Interviewer: What is the starting design, and how does it sit on its target?

Designer: It is a 68-residue minibinder against ragulator complex protein LAMTOR3 homolog isoform X1, from Gordionus sp. m RMFG-2023. Its first helix lies across a largely hydrophobic surface running from the target's Ile42 to Ile61. Its first strand pairs with the target's strand from Lys67 to Thr72, and its second helix touches the target's Met63. All structures and outcomes here are computed predictions, not laboratory measurements.

Interviewer: The target sequence is: MELENILKSFVTNHKNLHAIIYHDKEGIIILKAFDQAITENIITIDFLNIFNLSTHQINKIGMGDIKKLLITLKNYQIIQFNKDKVILTAIISKNSNMGFFLNLDEELNELSSLLQSFV

The starting binder, our first baseline, is: ESRVEVLADMYKEAEEILEGTFEEEDEEDMDVELVIYMGNGDKVIKLKADDLEEEAEALEEIIEKIEE

Predicted complex (target, then binder):
Amino acid sequence: MELENILKSFVTNHKNLHAIIYHDKEGIIILKAFDQAITENIITIDFLNIFNLSTHQINKIGMGDIKKLLITLKNYQIIQFNKDKVILTAIISKNSNMGFFLNLDEELNELSSLLQSFV
Amino acid sequence: ESRVEVLADMYKEAEEILEGTFEEEDEEDMDVELVIYMGNGDKVIKLKADDLEEEAEALEEIIEKIEE
């Protein structure tokens, strides 16, 4: 599919970017691309739903909506971006260029806007 | 339920999911850090397992500042 090829090209062209996933607030995947560093079976509804879990708890304490969530593990970092009706999740190598990756969603704004129209 | 408890529960649930997802449970404890960006990105909460109780008091202060 042409949209999926856009994401695949993005992953291919950016060092240390291993996965990009667009999904809804419940973790249902809309569009995805990943390289061979990531096994597809880790991309589960529970994993993707961490954003909604976190948003619920932040809302419960009266702090509003989450703009983005950065998760740091031993070998990876995961960033989940709030794009209103869709969520953009990226998996990257630890200690990557965080200036670029913390704003990765800006590189994909047109695609995010398009995908929101289907939700 | 206190706001500190809400954040601690959020961290623990996320940690459990991540631990089950990434299979990094060989013999080392998984060290998960969450950084939550709110508002225009200038309101930030950072959560780590090792300092959660100590950071709970700091988190109360951060929450109070954000609400002002």

How would binding shift if the binder took on I17A/E33Q?

Designer: It would probably not shift, so the baseline stays. Ala17 still meets the target's Asp46 and Ile50, and Gln33 keeps the backbone hydrogen bond to the target's Thr72, which needs no particular side chain.

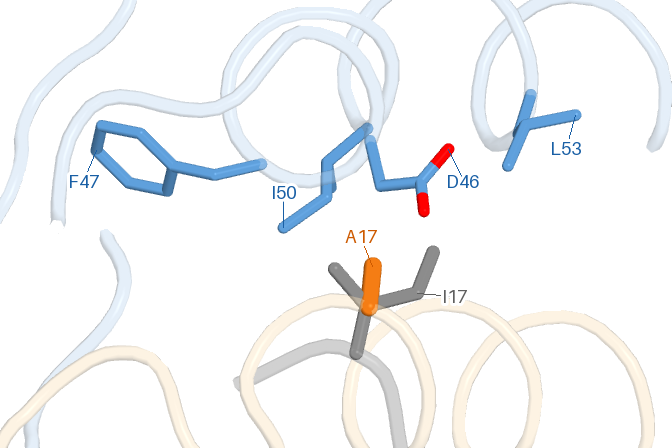
I17A beside the target's Asp46, Phe47, Ile50 and Leu53, with the old side chain gray, the new one orange and target residues blue. Only one of the repeated predictions is pictured each time, with dashes for its possible hydrogen bonds; only those that persist from model to model count as bonds in the text.

Interviewer: Does M10L/I62Y strengthen or weaken the complex?

Designer: It is predicted to strengthen it, and this mutant becomes the baseline. Leu10 keeps the target's Ser54 and Gln57 while trading Ile58 for Leu53. Tyr62, in the second helix, reaches the target's Met63, where isoleucine had no lasting contact. Aromatic rings pair well with methionine, but either mutation could be responsible.

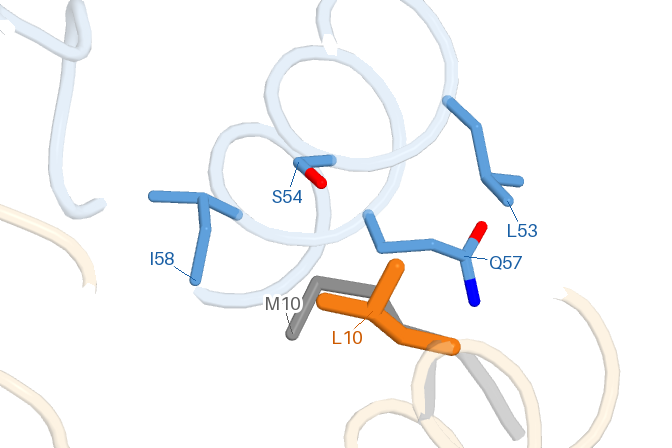
M10L with the target's Leu53, Ser54, Gln57 and Ile58.

Interviewer: Is binding gained or reduced with M38V/K43Y?

Designer: Neither, by prediction, and the baseline stands. The shorter Val38 gives up the target's Ile58 and Gly64 but keeps Met63. Tyr43, like the lysine before it, only grazes that methionine.

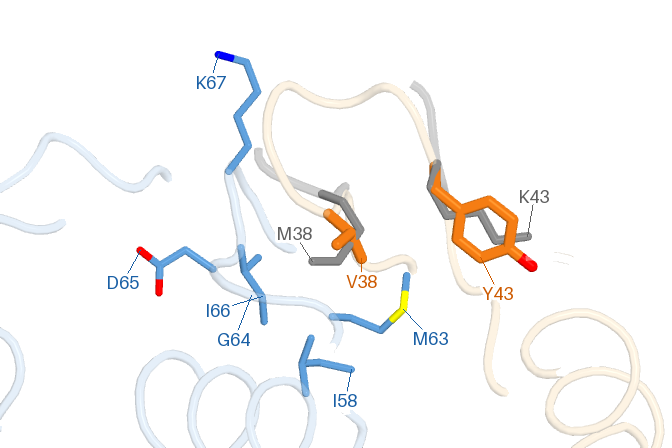
M38V/K43Y near the target's Ile58 and Met63 through Lys67.

Interviewer: If the L18E/Y62Q mutant were made, would it lose grip?

Designer: Yes, its predicted grip loosens greatly. The binder's Leu18 nestles among the target's Phe47, Ile50, Ile71 and Leu73. Glutamate keeps only Leu73, adding a hydrogen bond to the target's Lys74 backbone, while Gln62 lets go of Met63. A charge probably suits that greasy patch badly, though both losses may count.

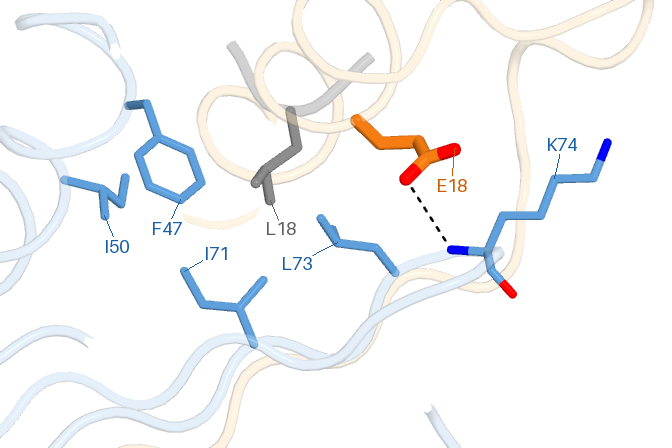
L18E with the target's Phe47, Ile50, Ile71, Leu73 and Lys74.

Interviewer: Is V6W/E33N bad news for binding?

Designer: Yes, modelled binding suffers. Trp6 keeps the target's Lys60 and Ile61 but loses valine's contact and backbone hydrogen bond with Gln57. The salt bridge from the binder's Glu1 to the target's Lys60 also goes. Asn33 preserves strand pairing, so tryptophan's bulk is the likelier cause.

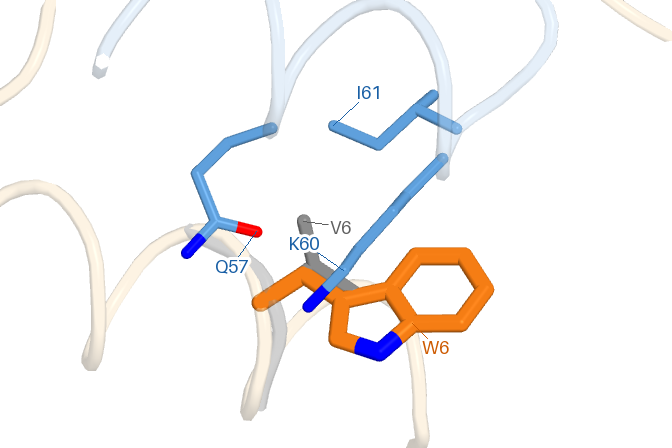
V6W beside the target's Gln57, Lys60 and Ile61.

Interviewer: Does E13Q/E33K render the binder less effective?

Designer: No, it is expected to be about equally effective, and the baseline is unchanged. Gln13 touches the target's Leu53 as glutamate did. Lys33 reverses a charge yet keeps the backbone bond to the target's Thr72.

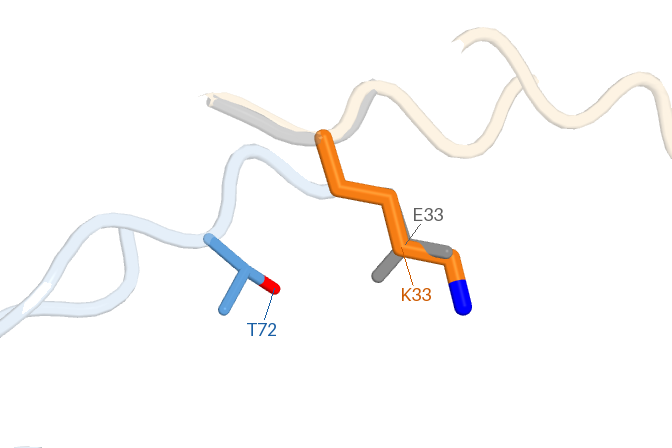
E33K opposite the target's Thr72.

Interviewer: How would binding shift with L10Q/F22Y?

Designer: It would likely weaken sharply, and no reliable binding arrangement emerges. In the baseline, Leu10 rests against the target's helix, and Phe22 fills a pocket of the target's Ile42, Phe47, Leu73, Tyr76 and Ile78. Both mutations add polar groups to these sites, but there are no trustworthy new contacts to apportion the blame.

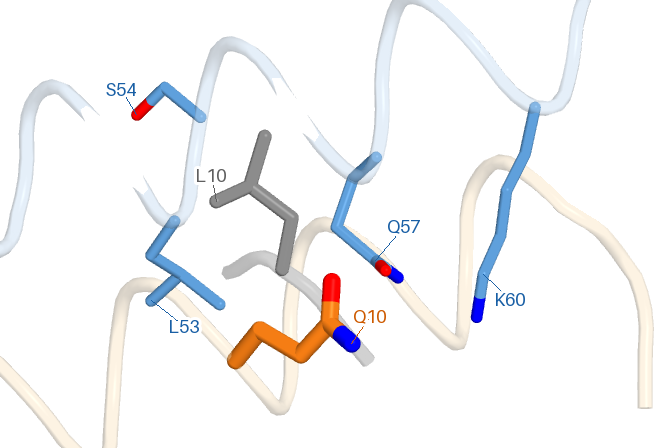
L10Q, laid onto the baseline's pose, with the target's Leu53, Ser54, Gln57 and Lys60.

Interviewer: Does G39N/L59F strengthen or weaken the complex?

Designer: It weakens it in the prediction. Asn39 retains glycine's backbone bond to the target's Asp65 and adds contact with Asp65 and Lys67. Phe59 reaches the target's Ile61 as well as Met63. These added contacts don't explain the decline.

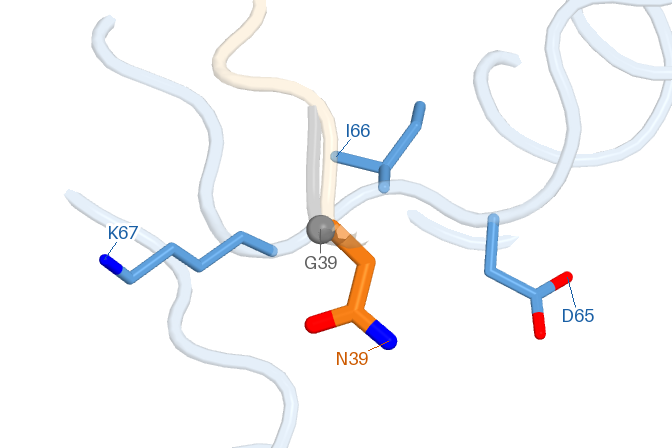
G39N beside the target's Asp65, Ile66 and Lys67.

Interviewer: Is binding gained or reduced with M38F/I63E?

Designer: Reduced, as modelled. Phe38 keeps the target's Ile58 and Met63 but loses Gly64, a loss that Val38 tolerated. The binder's Glu63 still touches the target's Met63, now placing a charge against a nonpolar side chain. That mismatch or the rigid ring could be the cost.

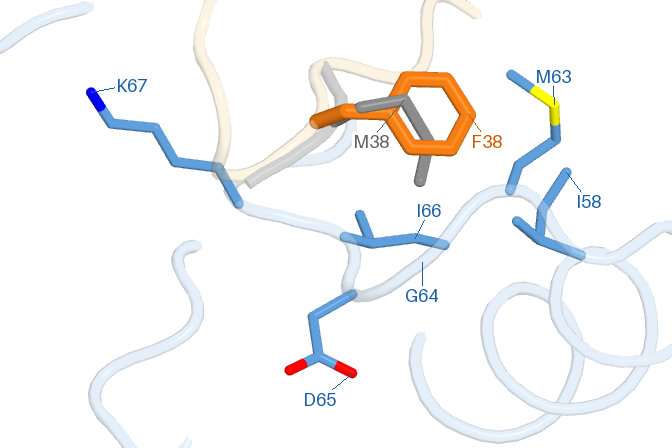
M38F with the target's Ile58 and Met63 through Lys67.

Interviewer: Would the V6I/F22W mutant lose grip?

Designer: No, its predicted grip stays about the same, and so does the baseline. Ile6 keeps valine's neighbours, though not its hydrogen bond. Trp22 retains all of phenylalanine's partners and adds the target's Ile91, so the pocket apparently accepts a larger ring.

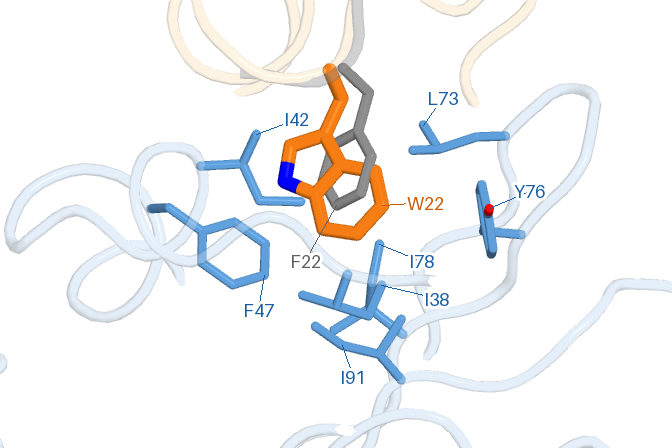
F22W among the target's Ile38, Ile42, Phe47, Leu73, Tyr76, Ile78 and Ile91.

Interviewer: Is I17K/F22I bad news for binding?

Designer: Yes, predicted binding suffers badly, and the binder shifts position. Ile22 makes no lasting contact with the target, while Lys17 keeps the target's Ile50 and trades Asp46 for Phe47. Isoleucine may be too short for the pocket, although the new charge could contribute.

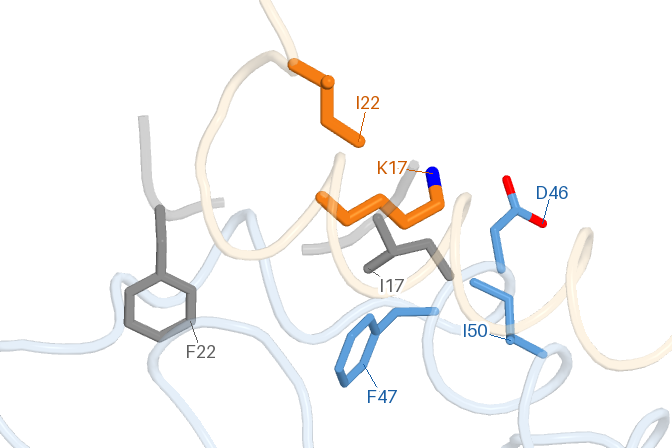
I17K/F22I, with the old binder laid onto the new pose, near the target's Asp46, Phe47 and Ile50.

Interviewer: Does F22Y/L59F render the binder less effective?

Designer: Yes, far less effective by prediction. Tyr22 leaves the pocket and only brushes the target's Lys74 and Asn75, while Phe59 swaps the target's Met63 for Ile61. Both mutants carrying Tyr22 fall steeply, suggesting that its hydroxyl is unwelcome there, though neither isolates it.

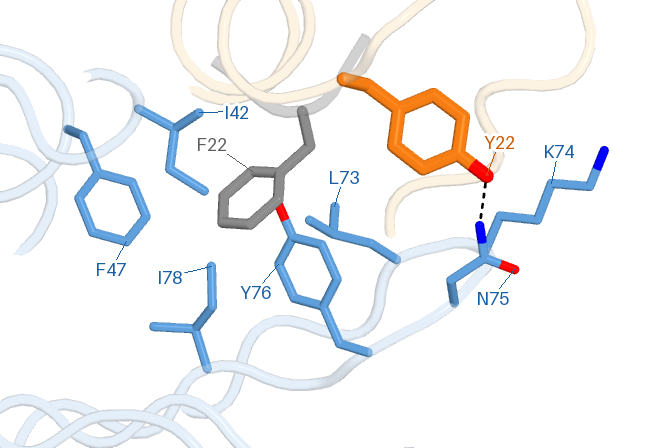
F22Y with the target's Ile42, Phe47, Leu73 through Tyr76, and Ile78.

Interviewer: How would binding shift with V6D/E13D?

Designer: It would likely weaken. Asp6 loses the target's Gln57 and forms a salt bridge with Lys60, but the binder's Glu1 loses its own, so one bridge merely replaces another. The shorter Asp13 scarcely reaches the target's Leu53. Aspartate also favors helices poorly, which may matter at both positions.

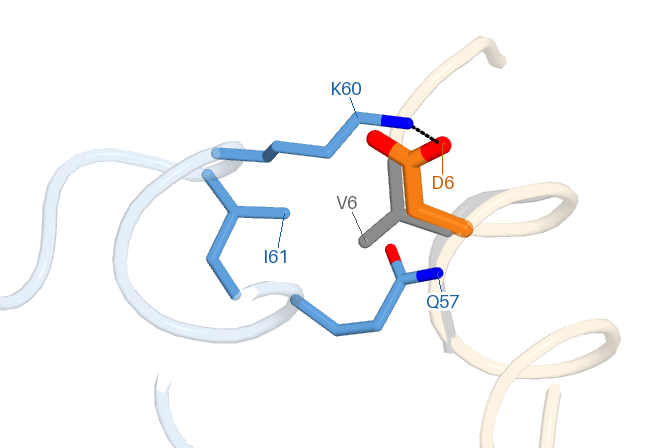
V6D beside the target's Gln57, Lys60 and Ile61.

Interviewer: Does V6N/E25F strengthen or weaken the complex?

Designer: It is predicted to strengthen it, and this mutant becomes the baseline. Asn6 keeps only the target's Ile61. In the loop after the first helix, where Glu25 had no stable partner, Phe25 settles against the target's Ile38, Ile42 and Tyr76. The binder's Arg3 and Asp26 also gain hydrogen bonds to the target's Ile61 and Asn75, respectively. Extended hydrophobic coverage is a plausible explanation, but the two mutations are not separated.

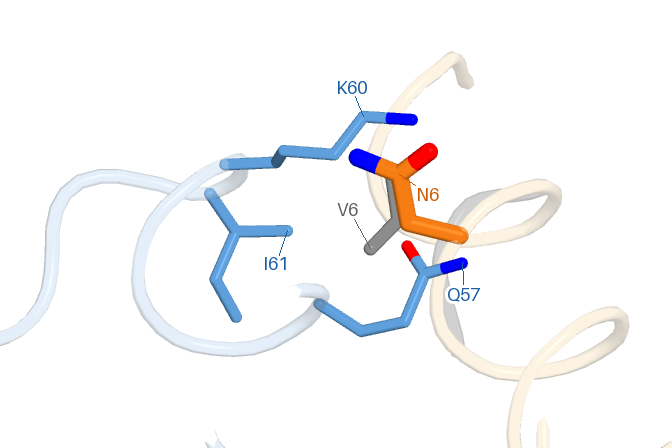
V6N beside the target's Gln57, Lys60 and Ile61.

Interviewer: Is binding gained or reduced with A14I/V35T?

Designer: Reduced, in the prediction. Ile14 presses on the target's Ile50, which alanine only skimmed, but the binder's Leu18 loses the target's Ile71, perhaps through crowding. Thr35 keeps valine's backbone bond and contact with the target's Leu70, though its hydroxyl may suit leucine less well.

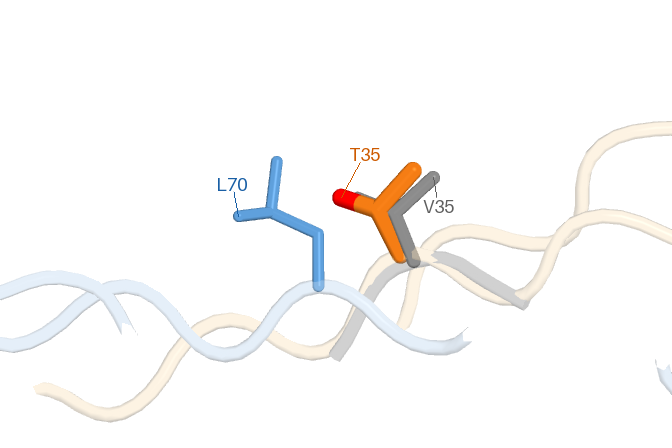
V35T against the target's Leu70.

Interviewer: Would the E27F/L59D mutant lose grip?

Designer: Yes, its modelled grip loosens. The binder's Glu27 lies along the target's Leu73 through Tyr76, hydrogen bonding to the backbone of Lys74, Asn75 and Tyr76. Phenylalanine's ring cannot replace those bonds and finds no steady contact. Asp59 also abandons the target's Met63, so both ends of the interface lose something.

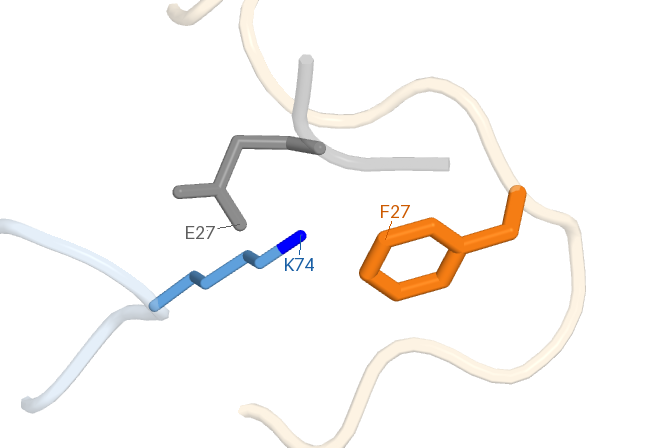
E27F near the target's Lys74, with the old binder laid onto the new pose.

Interviewer: Is L18M/L34F bad news for binding?

Designer: Yes, predicted binding suffers greatly. Met18 loses the target's Ile50, as Glu18 did, while keeping Phe47, Ile71 and Leu73. Phe34 adds the target's Leu69 to Ile71, but the binder's Val35 loses side-chain contact with Leu70. Both replacements are hydrophobic, so shape probably matters here.

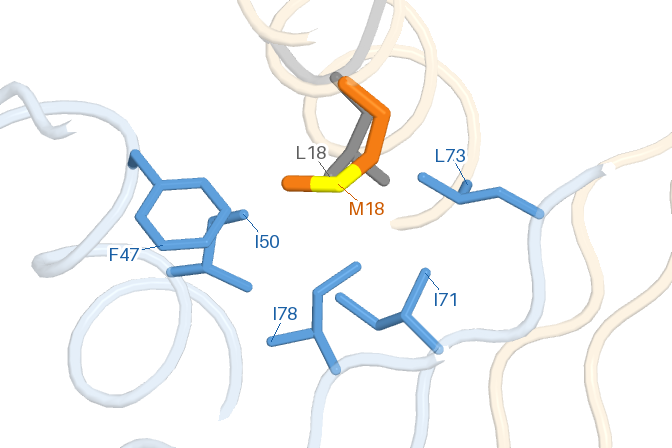
L18M among the target's Phe47, Ile50, Ile71, Leu73 and Ile78.

Interviewer: Which design comes out best overall?

Designer: The one carrying V6N/M10L/E25F/I62Y. It is predicted to bind better than the start, with a confidently modelled interface. Its sequence is: ESRVENLADLYKEAEEILEGTFEEFDEEDMDVELVIYMGNGDKVIKLKADDLEEEAEALEEYIEKIEE

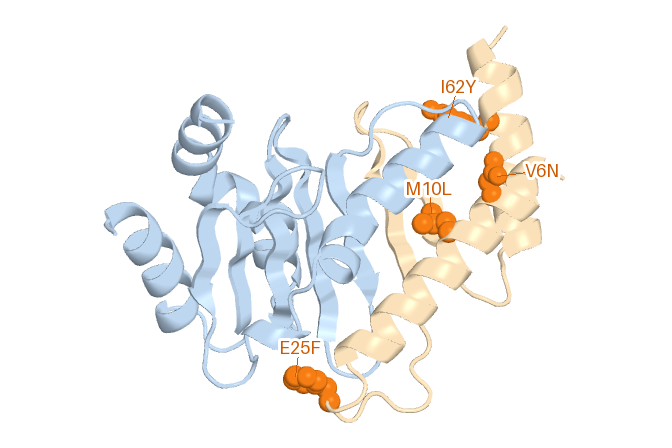
The final complex, with the target pale blue, the binder pale orange and side chains that differ from the start as orange spheres.

Interviewer: What does this target want from a binder?

Designer: The predictions favor a hydrophobic core of Leu18 and phenylalanine or tryptophan at binder position 22, facing the target's Phe47 and Leu73, with Phe25 extending it toward Ile38. They favor the binder's Leu10 against the target's helix, Glu27 bonding to the target's loop backbone, and Leu59, Tyr62 and Ile63 around the target's Met63. The binder's first strand should stay paired, with Leu34 and Val35 retained, while position 33 accepts varied side chains.

The mutations came in pairs, so individual effects remain inferences. Still, the predictions argue against tyrosine or isoleucine at binder position 22, glutamate or methionine at 18, tryptophan or aspartate at 6, and acidic side chains at 59 or 63. They also discourage extra bulk at 14, 34 and 59, even where it adds contacts.